Student: The target is a DUF2188 domain-containing protein from Enterobacteriaceae: MDNYHITKDGDKWKLQKEGNERPSKTATTKNEIVEEMREFMKDKTGSVKIHKEDGRIQEERTYQRKDDPKKSKG
The starting antibody Fv is: VH: DVQLQESGPGLVKPSQSLSLTCSVTGYSITSSYEWSWIRQFPGNKLEWMGYIFGSGRTRFNPSLKSRFSITRDTSKNQFFLKLNSVTTEDTATYYCTRDSYSDDDDDFWGQGTSVTVSS VL: DIQLTQTTSSLSASLGDRVTISCRASQDIGKYLNWYQQKPDGTVKLLIYYASNLASGVPSRFTASGSGRDYSLAISNLEQEDIATYFCQQDYDKPYTFGGGTKLEIK

Here is the predicted structure of the unmutated complex.
């Protein structure tokens, strides 16, 4: 299970996996990063905590991978 | 292992369209990565051209205006570049890539294919 | 668009040397700066992401630092396999952009 956060980072919003240094996605507005997150999480199992600009958690969304997208089993 | 391989004509006449194919093995192009085209001009300058995402959504470099598109055939696990109205300034080596952006440490680039735009 | 400037287009060094390659951004890019290596055969691989983190499988003799507008890549104990062109690349804003490259030769 992978845990992600959407947070404000200066003038940007970022989607970032807990423990990673590199953001998974970035966007200029909160609405954009949430849309990026929805596309990104389609084939993943995990949670995303969405923060307000002040850093407080606003909501959490959970995702379950529905299909195996890989050609080979593994 | 993930592998990407570019193919297409090496020579195109000005004002015509350039079409290239990226053939992908080892991973589905419908997975949630940016499947990109990047070109390298004479003199080494690299330019990000754009991507098709696993969902099919595209994003393009504004410098290419409406000349550039990316499409795909998911049954063949291929994605395509089309660049219209080419000039000699489009002479470059073209790479297809799967970026390592986000959760995967692996960054995959094709070997590149040389394209010359000449009369 | 964000411009990245690598003022040194080529440099020559000896085996065992330490070299430093610089990259300056046209604006503050908040450490959203990566380094790529392109071998003479055209093979490209990621070396550094987010200004200072080594990509998987990259030798520890590669180091990098920077913030704001100024970034650098250092290579210690140069080896023959380090013959390549090195590019910085920003992923702060789209379109993503690259520096002009620094070609390293070993004499």
């Amino acid at each position: 299970m992978d845990n992600y956060h959407i947070t404000k980072d200066g003038d940007k919003w970022k989607l970032q996996k807990e423990g990673n240094e590199r953001p998974s996605k970035t966007a200029t507005t909160k609405n954009e990063i949430v849309e990026e997150m929805r596309e990104f999480m389609k084939d993943k199992t995990g949670s995303v905590k969405i923060h307000k600009e002040d850093g407080r958690i606003q909501e959490e969304r959970t995702y379950q991978r529905k299909d195996d997208p890989k050609k080979s089993k593994g | 292992d993930v592998q990407l391989q570019e193919s297409g004509p090496g020579l195109v006449k000005p004002s015509q369209s350039l079409s290239l194919t990226c053939s992908v093995t080892g991973y589905s192009i419908t997975s949630s990565y940016e499947w990109s085209w990047i070109r390298q001009f004479p003199g080494n300058k690299l330019e990000w051209m754009g991507y098709i995402f696993g969902s099919g959504r595209t994003r393009f470099n504004p410098s290419l205006k409406s000349r550039f598109s990316i499409t795909r055939d998911t049954s063949k696990n291929q994605f395509f570049l089309k660049l219209n109205s080419v000039t000699t300034e489009d002479t470059a080596t073209y790479y297809c890539t799967r970026d390592s952006y986000s959760d995967d440490d692996d960054d995959f680039w094709g070997q590149g294919t040389s394209v010359t735009v000449s009369s | 668009d964000i411009q990245l400037t690598q003022t040194t287009s080529s440099l020559s060094a000896s085996l065992g040397d330490r070299v430093t390659i610089s990259c300056r951004a046209s604006q503050d890019i908040g450490k959203y700066l990566n380094w790529y290596q392109q071998k003479p055969d055209g093979t490209v691989k990621l070396l550094i992401y987010y200004a200072s983190n080594l990509a998987s499988g990259v030798p520890s003799r590669f180091t990098a630092s920077g913030s704001g507008r100024d970034y650098s890549l250092a290579i210690s104990n140069l080896e023959q396999e380090d013959i390549a062109t090195y590019f910085c690349q920003q992923d702060y804003d789209k379109p993503y952009t690259f520096g002009g490259g620094t070609k390293l030769e070993i004499k």

Tutor: Every structure and binding outcome here is predicted, and none is measured.

Student: Numbering each chain sequentially, with H: for heavy, L: for light and target residues unprefixed, what do H:S55A, L:N34R and L:Y92L do?

Tutor: Predicted affinity is far lower, so the start remains the reference. Originally, H:S55 in CDR-H2 hydrogen-bonds to E39, L:N34 grazes R22, and L:Y92 lies against K12. Alanine lacks the hydroxyl and arginine might repel R22, but the mutant cannot be placed reliably, leaving the cause uncertain.

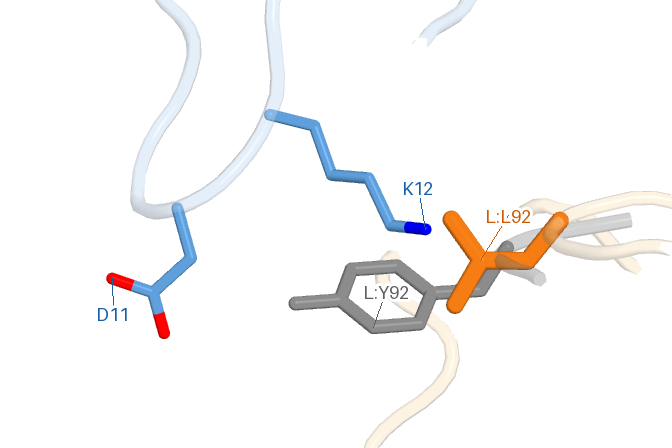
L:Y92L near target D11 and K12, with the old side chain gray, the new orange and target residues blue. Here and below, any dashes link polar atoms that lie close in one sampled model; a bond that most other predictions lack is treated as absent in the text.

Student: What about L:Y50M?

Tutor: It comes out ahead in the prediction and becomes the reference. This CDR-L2 side chain shifts from E21 and P23 to R22 and P23. L:D91 loses its salt bridge to R22, but H:D103 gains hydrogen bonds to the E21 and R22 backbone. Flexible methionine may let this target loop settle better.

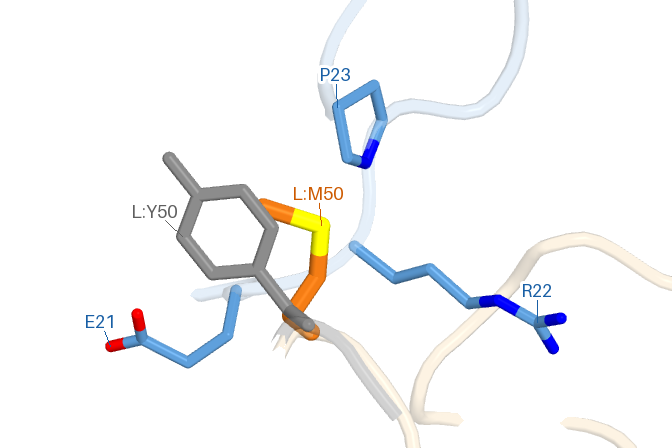
L:Y50M beside target E21, R22 and P23.

Student: And L:D93M?

Tutor: Predicted affinity is essentially unchanged, so the reference stays. CDR-L3 gives up a salt bridge to K12, while L:Y92 gains a hydrogen bond to D11, perhaps compensating.

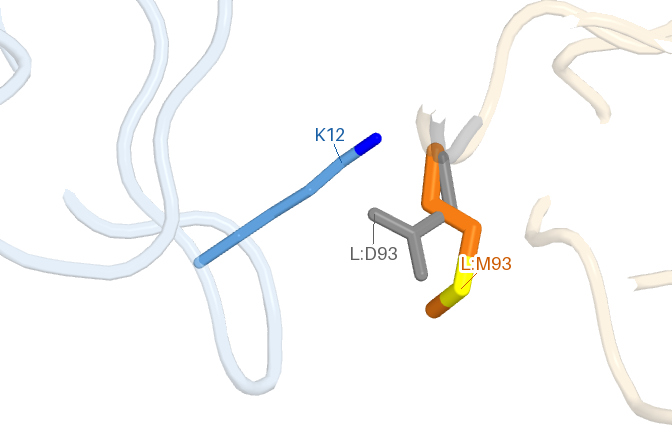
L:D93M near target K12.

Student: How do H:Y101E and H:D103G fare in CDR-H3?

Tutor: They are expected to hurt badly. Position 101 leaves R22 and S24 for Y4 and F40, and glycine drops the hydrogen bonds H:D103 makes to the loop backbone. That loss is a plausible cause, though the substitutions are not separated.

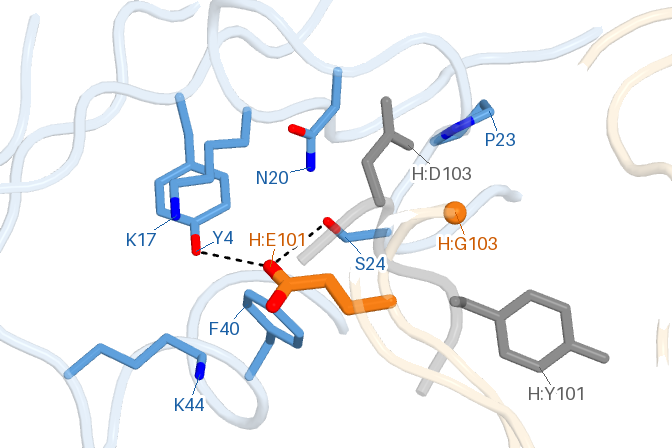
H:Y101E and H:D103G around target Y4, N20, S24 and F40.

Student: What about H:Y101F, L:Y32E and L:N34D?

Tutor: This mutant is predicted to bind far more weakly, with no dependable pose. In the reference, L:Y32 in CDR-L1 hydrogen-bonds to D9 and rests on P23 and T26. Glutamate there sacrifices the ring and could repel D9, though the other substitutions may contribute.

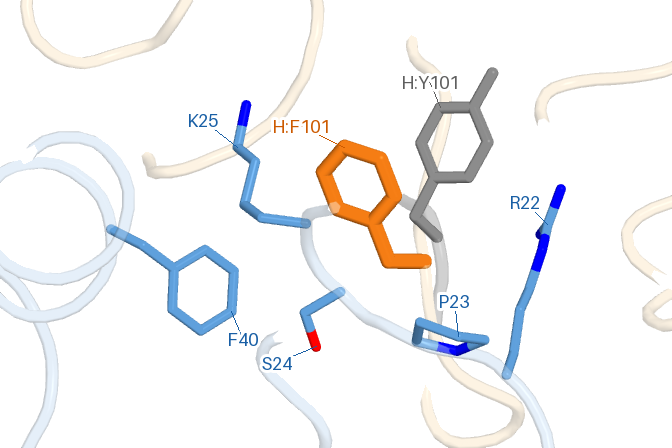
H:Y101F laid onto the reference pose, near target R22 and S24.

Student: And H:Y101Q with H:S102D?

Tutor: Predicted affinity is higher, making this the reference. Instead of leaning on R22 and S24, H:Q101 hydrogen-bonds to S24 through its backbone and sits against F40. H:D102 only brushes K17 and R22, but their positive charge may suit it. Either substitution could be responsible.

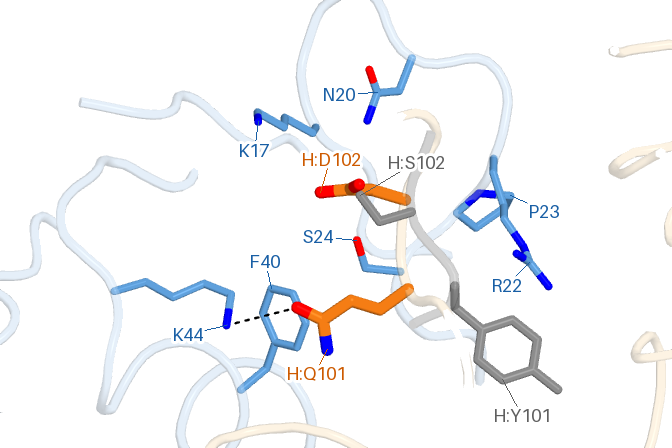
H:Y101Q and H:S102D among target K17, R22, S24 and F40.

Student: What happens with H:S31M, H:S100R and L:M50F?

Tutor: They come out behind in the prediction. H:M31 adds contact with D43 and P69, and L:F50 with E21. However, H:R100 replaces a hydrogen bond to R22 with a nearby like charge, which may outweigh those gains.

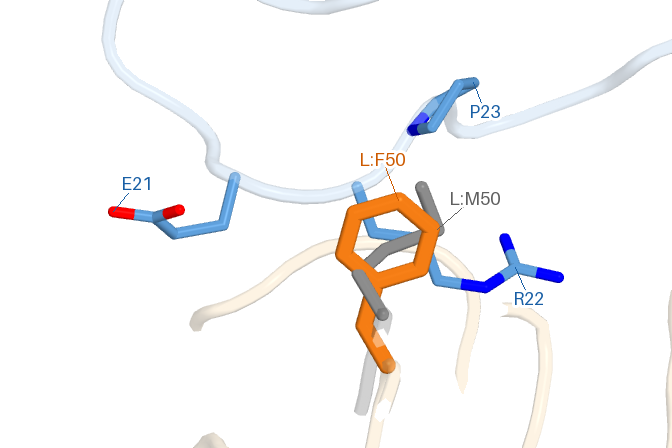
L:M50F against target E21, R22 and P23.

Student: Does L:K94R matter?

Tutor: Predicted binding holds level, and the reference stands. Lysine skims T26 and arginine skims E36, so this CDR-L3 position seems peripheral.

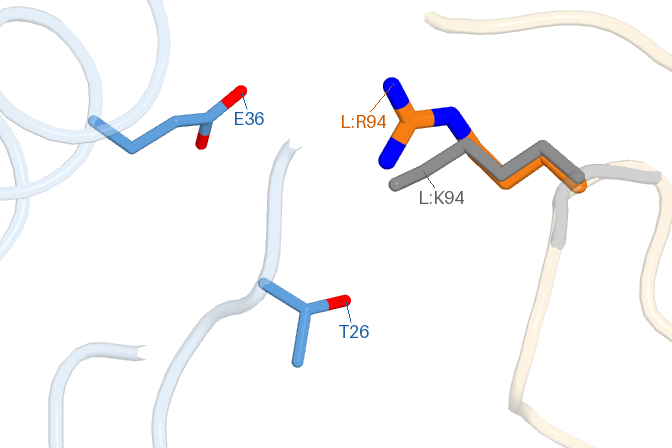
L:K94R near target T26 and E36.

Student: What about H:Y27D, H:F53H and H:R57F?

Tutor: Together they are predicted to weaken binding greatly. Position 27 makes no lasting contact either way. In CDR-H2, histidine keeps E39 but loses K25 and F40, while H:F57 forfeits the salt bridges to E36 and E39. Those acidic helix residues probably want a positive partner.

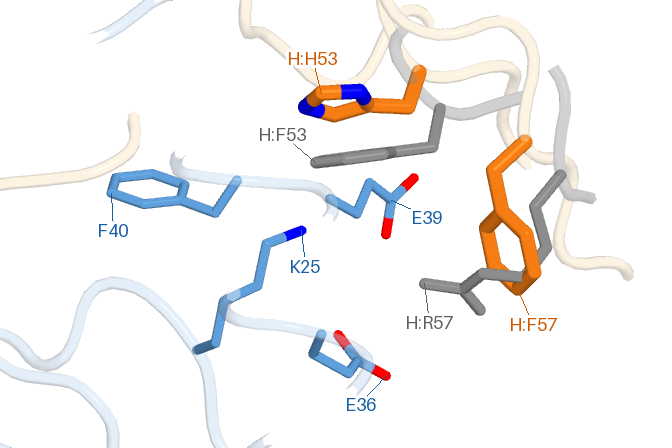
H:F53H and H:R57F facing target K25, E36, E39 and F40.

Student: And H:G26Q with H:Y27L?

Tutor: The prediction shows no real change, so neither is kept. Neither position holds the target steadily, before or after.

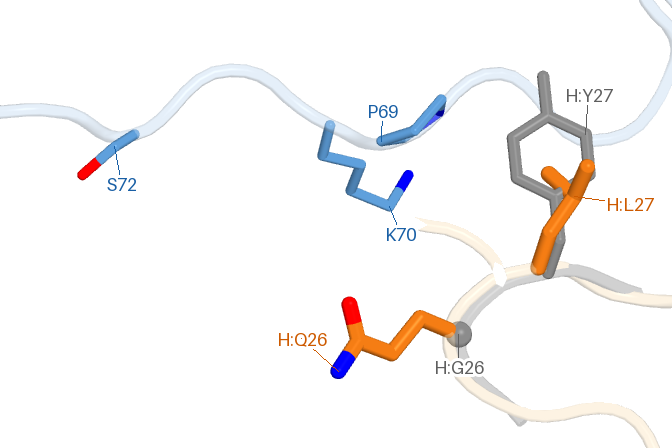
H:G26Q and H:Y27L near target P69, K70 and S72.

Student: How about H:G26L, H:S100A and L:G30R?

Tutor: This mutant is predicted to bind more tightly and becomes the reference. Where glycine offers no side chain, L:R30 reaches from CDR-L1 to D9 and G10, forming a salt bridge with D9. H:L26 stays off the target, and H:A100 loses the hydrogen bond to R22. The new charge pair is the likeliest explanation, although it is not isolated.

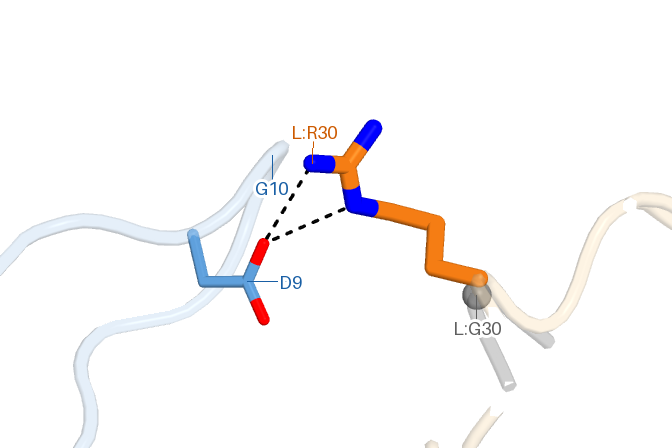
L:G30R beside target D9 and G10.

Student: What do H:S32L, H:D102Q and L:Y32F do?

Tutor: Predicted affinity is much lower, and no trustworthy pose emerges. In the reference, H:S32 in CDR-H1 hydrogen-bonds to D43 and the F40 backbone, H:D102 forms a salt bridge with K17, and L:Y32 hydrogen-bonds to D9. The substitutions remove the hydroxyls and charge involved, and leucine may also crowd its site.

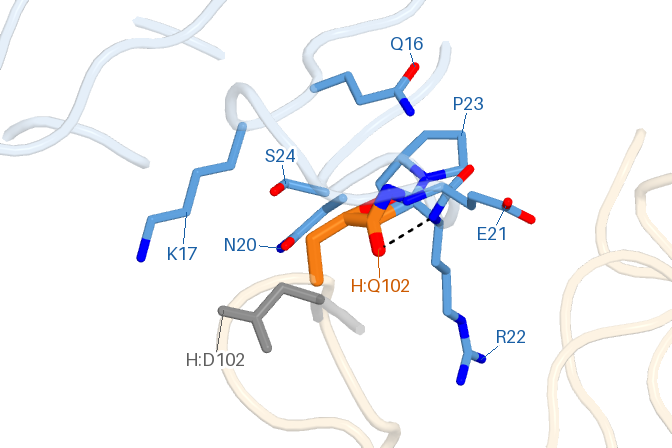
H:D102Q near target K17, N20 and R22.

Student: And H:Q101E, L:Y32F and L:Y49R?

Tutor: They fall far behind in the prediction, again without a reliable pose. H:Q101 contacts S24, F40 and K44 in the reference, while framework residue L:Y49 lies against R22. Arginine there could repel R22, but the blame cannot be assigned.

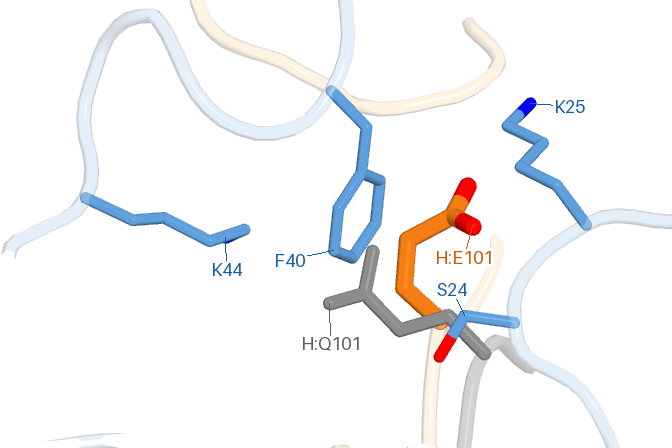
H:Q101E among target S24, K25, F40 and K44.

Student: What about H:F53Y with L:D91M?

Tutor: Predicted affinity is about the same, so the reference remains. Tyrosine keeps E39 but loses K25 and F40, and position 91 gives up only a faint touch on T26. Salt bridges gained by H:R57 with E36 and H:D107 with R22 may compensate.

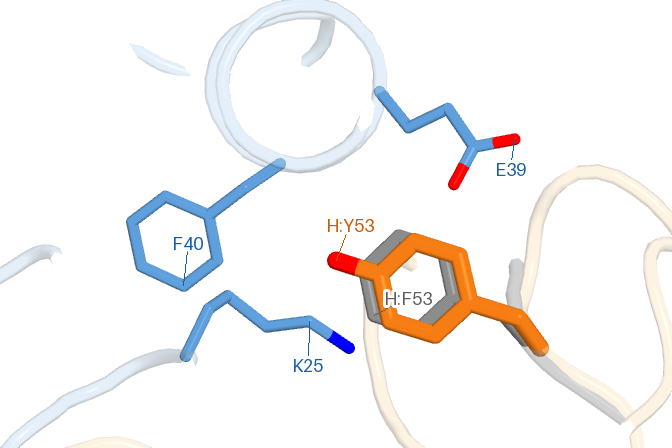
H:F53Y near target K25, E39 and F40.

Student: And H:D103S alone?

Tutor: It is expected to hurt. Aspartate hydrogen-bonds with N20 and the backbone of E21 and R22, whereas serine hardly reaches them. The longer, charged side chain appears better suited to gripping this loop.

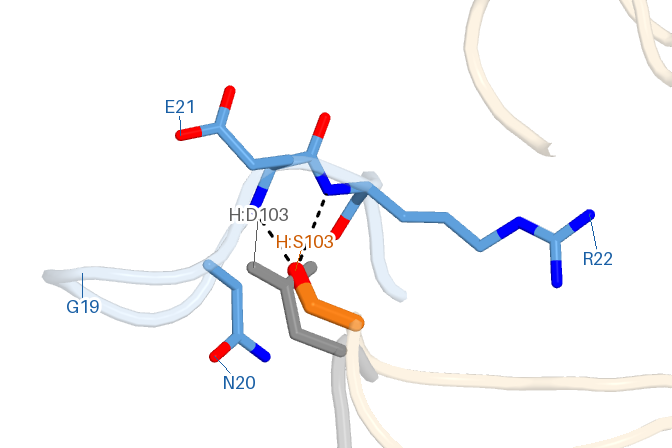
H:D103S beside target N20, E21 and R22.

Student: How do H:S31R, L:Y32F and L:D93Y fare?

Tutor: They tie with the reference in the prediction and are not kept. H:R31 gains a salt bridge to D43 but approaches the like-charged R65. L:F32 loses D9 yet keeps P23 and T26, and L:Y93 trades the K12 salt bridge for a hydrogen bond to D11. So L:Y32F can be tolerated, at least in this company.

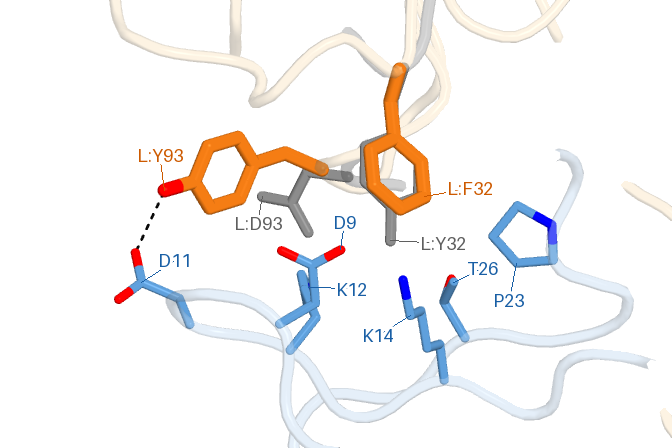
L:Y32F and L:D93Y around target D9, D11, K12, P23 and T26.

Student: What about H:D103N, L:Y32E and L:D93S?

Tutor: They are predicted to weaken binding sharply. H:N103 keeps the hydrogen bond to the E21 backbone but loses the one to R22. L:E32 pairs with K12, yet loses T26 and puts its negative charge beside D9. L:S93 lets go of K12. Several losses probably add up.

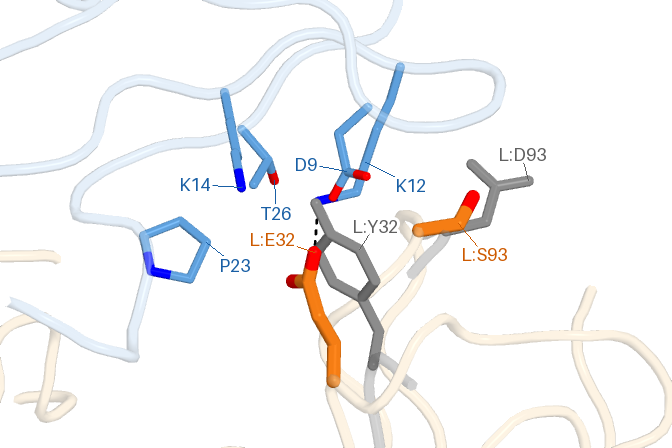
L:Y32E and L:D93S near target D9, K12, P23 and T26.

Student: Which design is best overall?

Tutor: The one carrying H:G26L, H:S100A, H:Y101Q, H:S102D, L:G30R and L:Y50M. It comes out far ahead of the start in the prediction, with a confidently modelled interface: VH: DVQLQESGPGLVKPSQSLSLTCSVTLYSITSSYEWSWIRQFPGNKLEWMGYIFGSGRTRFNPSLKSRFSITRDTSKNQFFLKLNSVTTEDTATYYCTRDAQDDDDDDFWGQGTSVTVSS VL: DIQLTQTTSSLSASLGDRVTISCRASQDIRKYLNWYQQKPDGTVKLLIYMASNLASGVPSRFTASGSGRDYSLAISNLEQEDIATYFCQQDYDKPYTFGGGTKLEIK

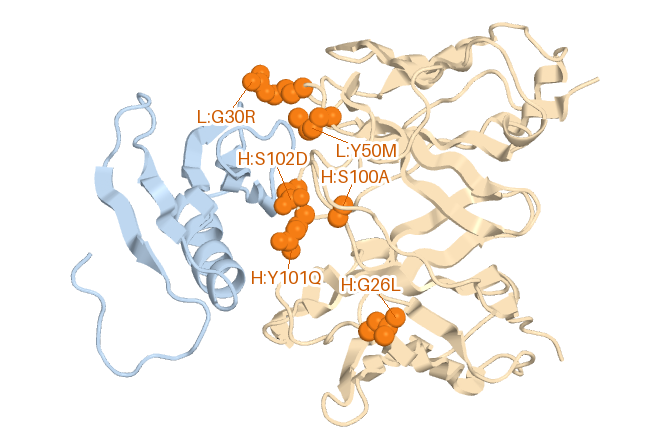
The final complex, with the target pale blue, the binder pale orange and side chains that differ from the start as orange spheres.

Student: What does this target want from a binder?

Tutor: The predictions favor aspartate at H:103 and methionine at L:50 against the N20 to P23 loop, the preferences backed by single substitutions. Combined substitutions suggest neutral, polar glutamine at H:101, aspartate at H:102 for K17, arginine at L:30 for D9, and an aromatic ring at L:32 over P23 and T26. Along the helix from E36 to F40, the models favor keeping arginine at H:57, an aromatic ring at H:53, and small hydroxyl side chains at H:32 and H:55. L:93 and L:94 appear more forgiving. The predictions argue against shortening H:D103, removing the charge of H:R57, or placing positive charge beside R22 or negative charge beside D9.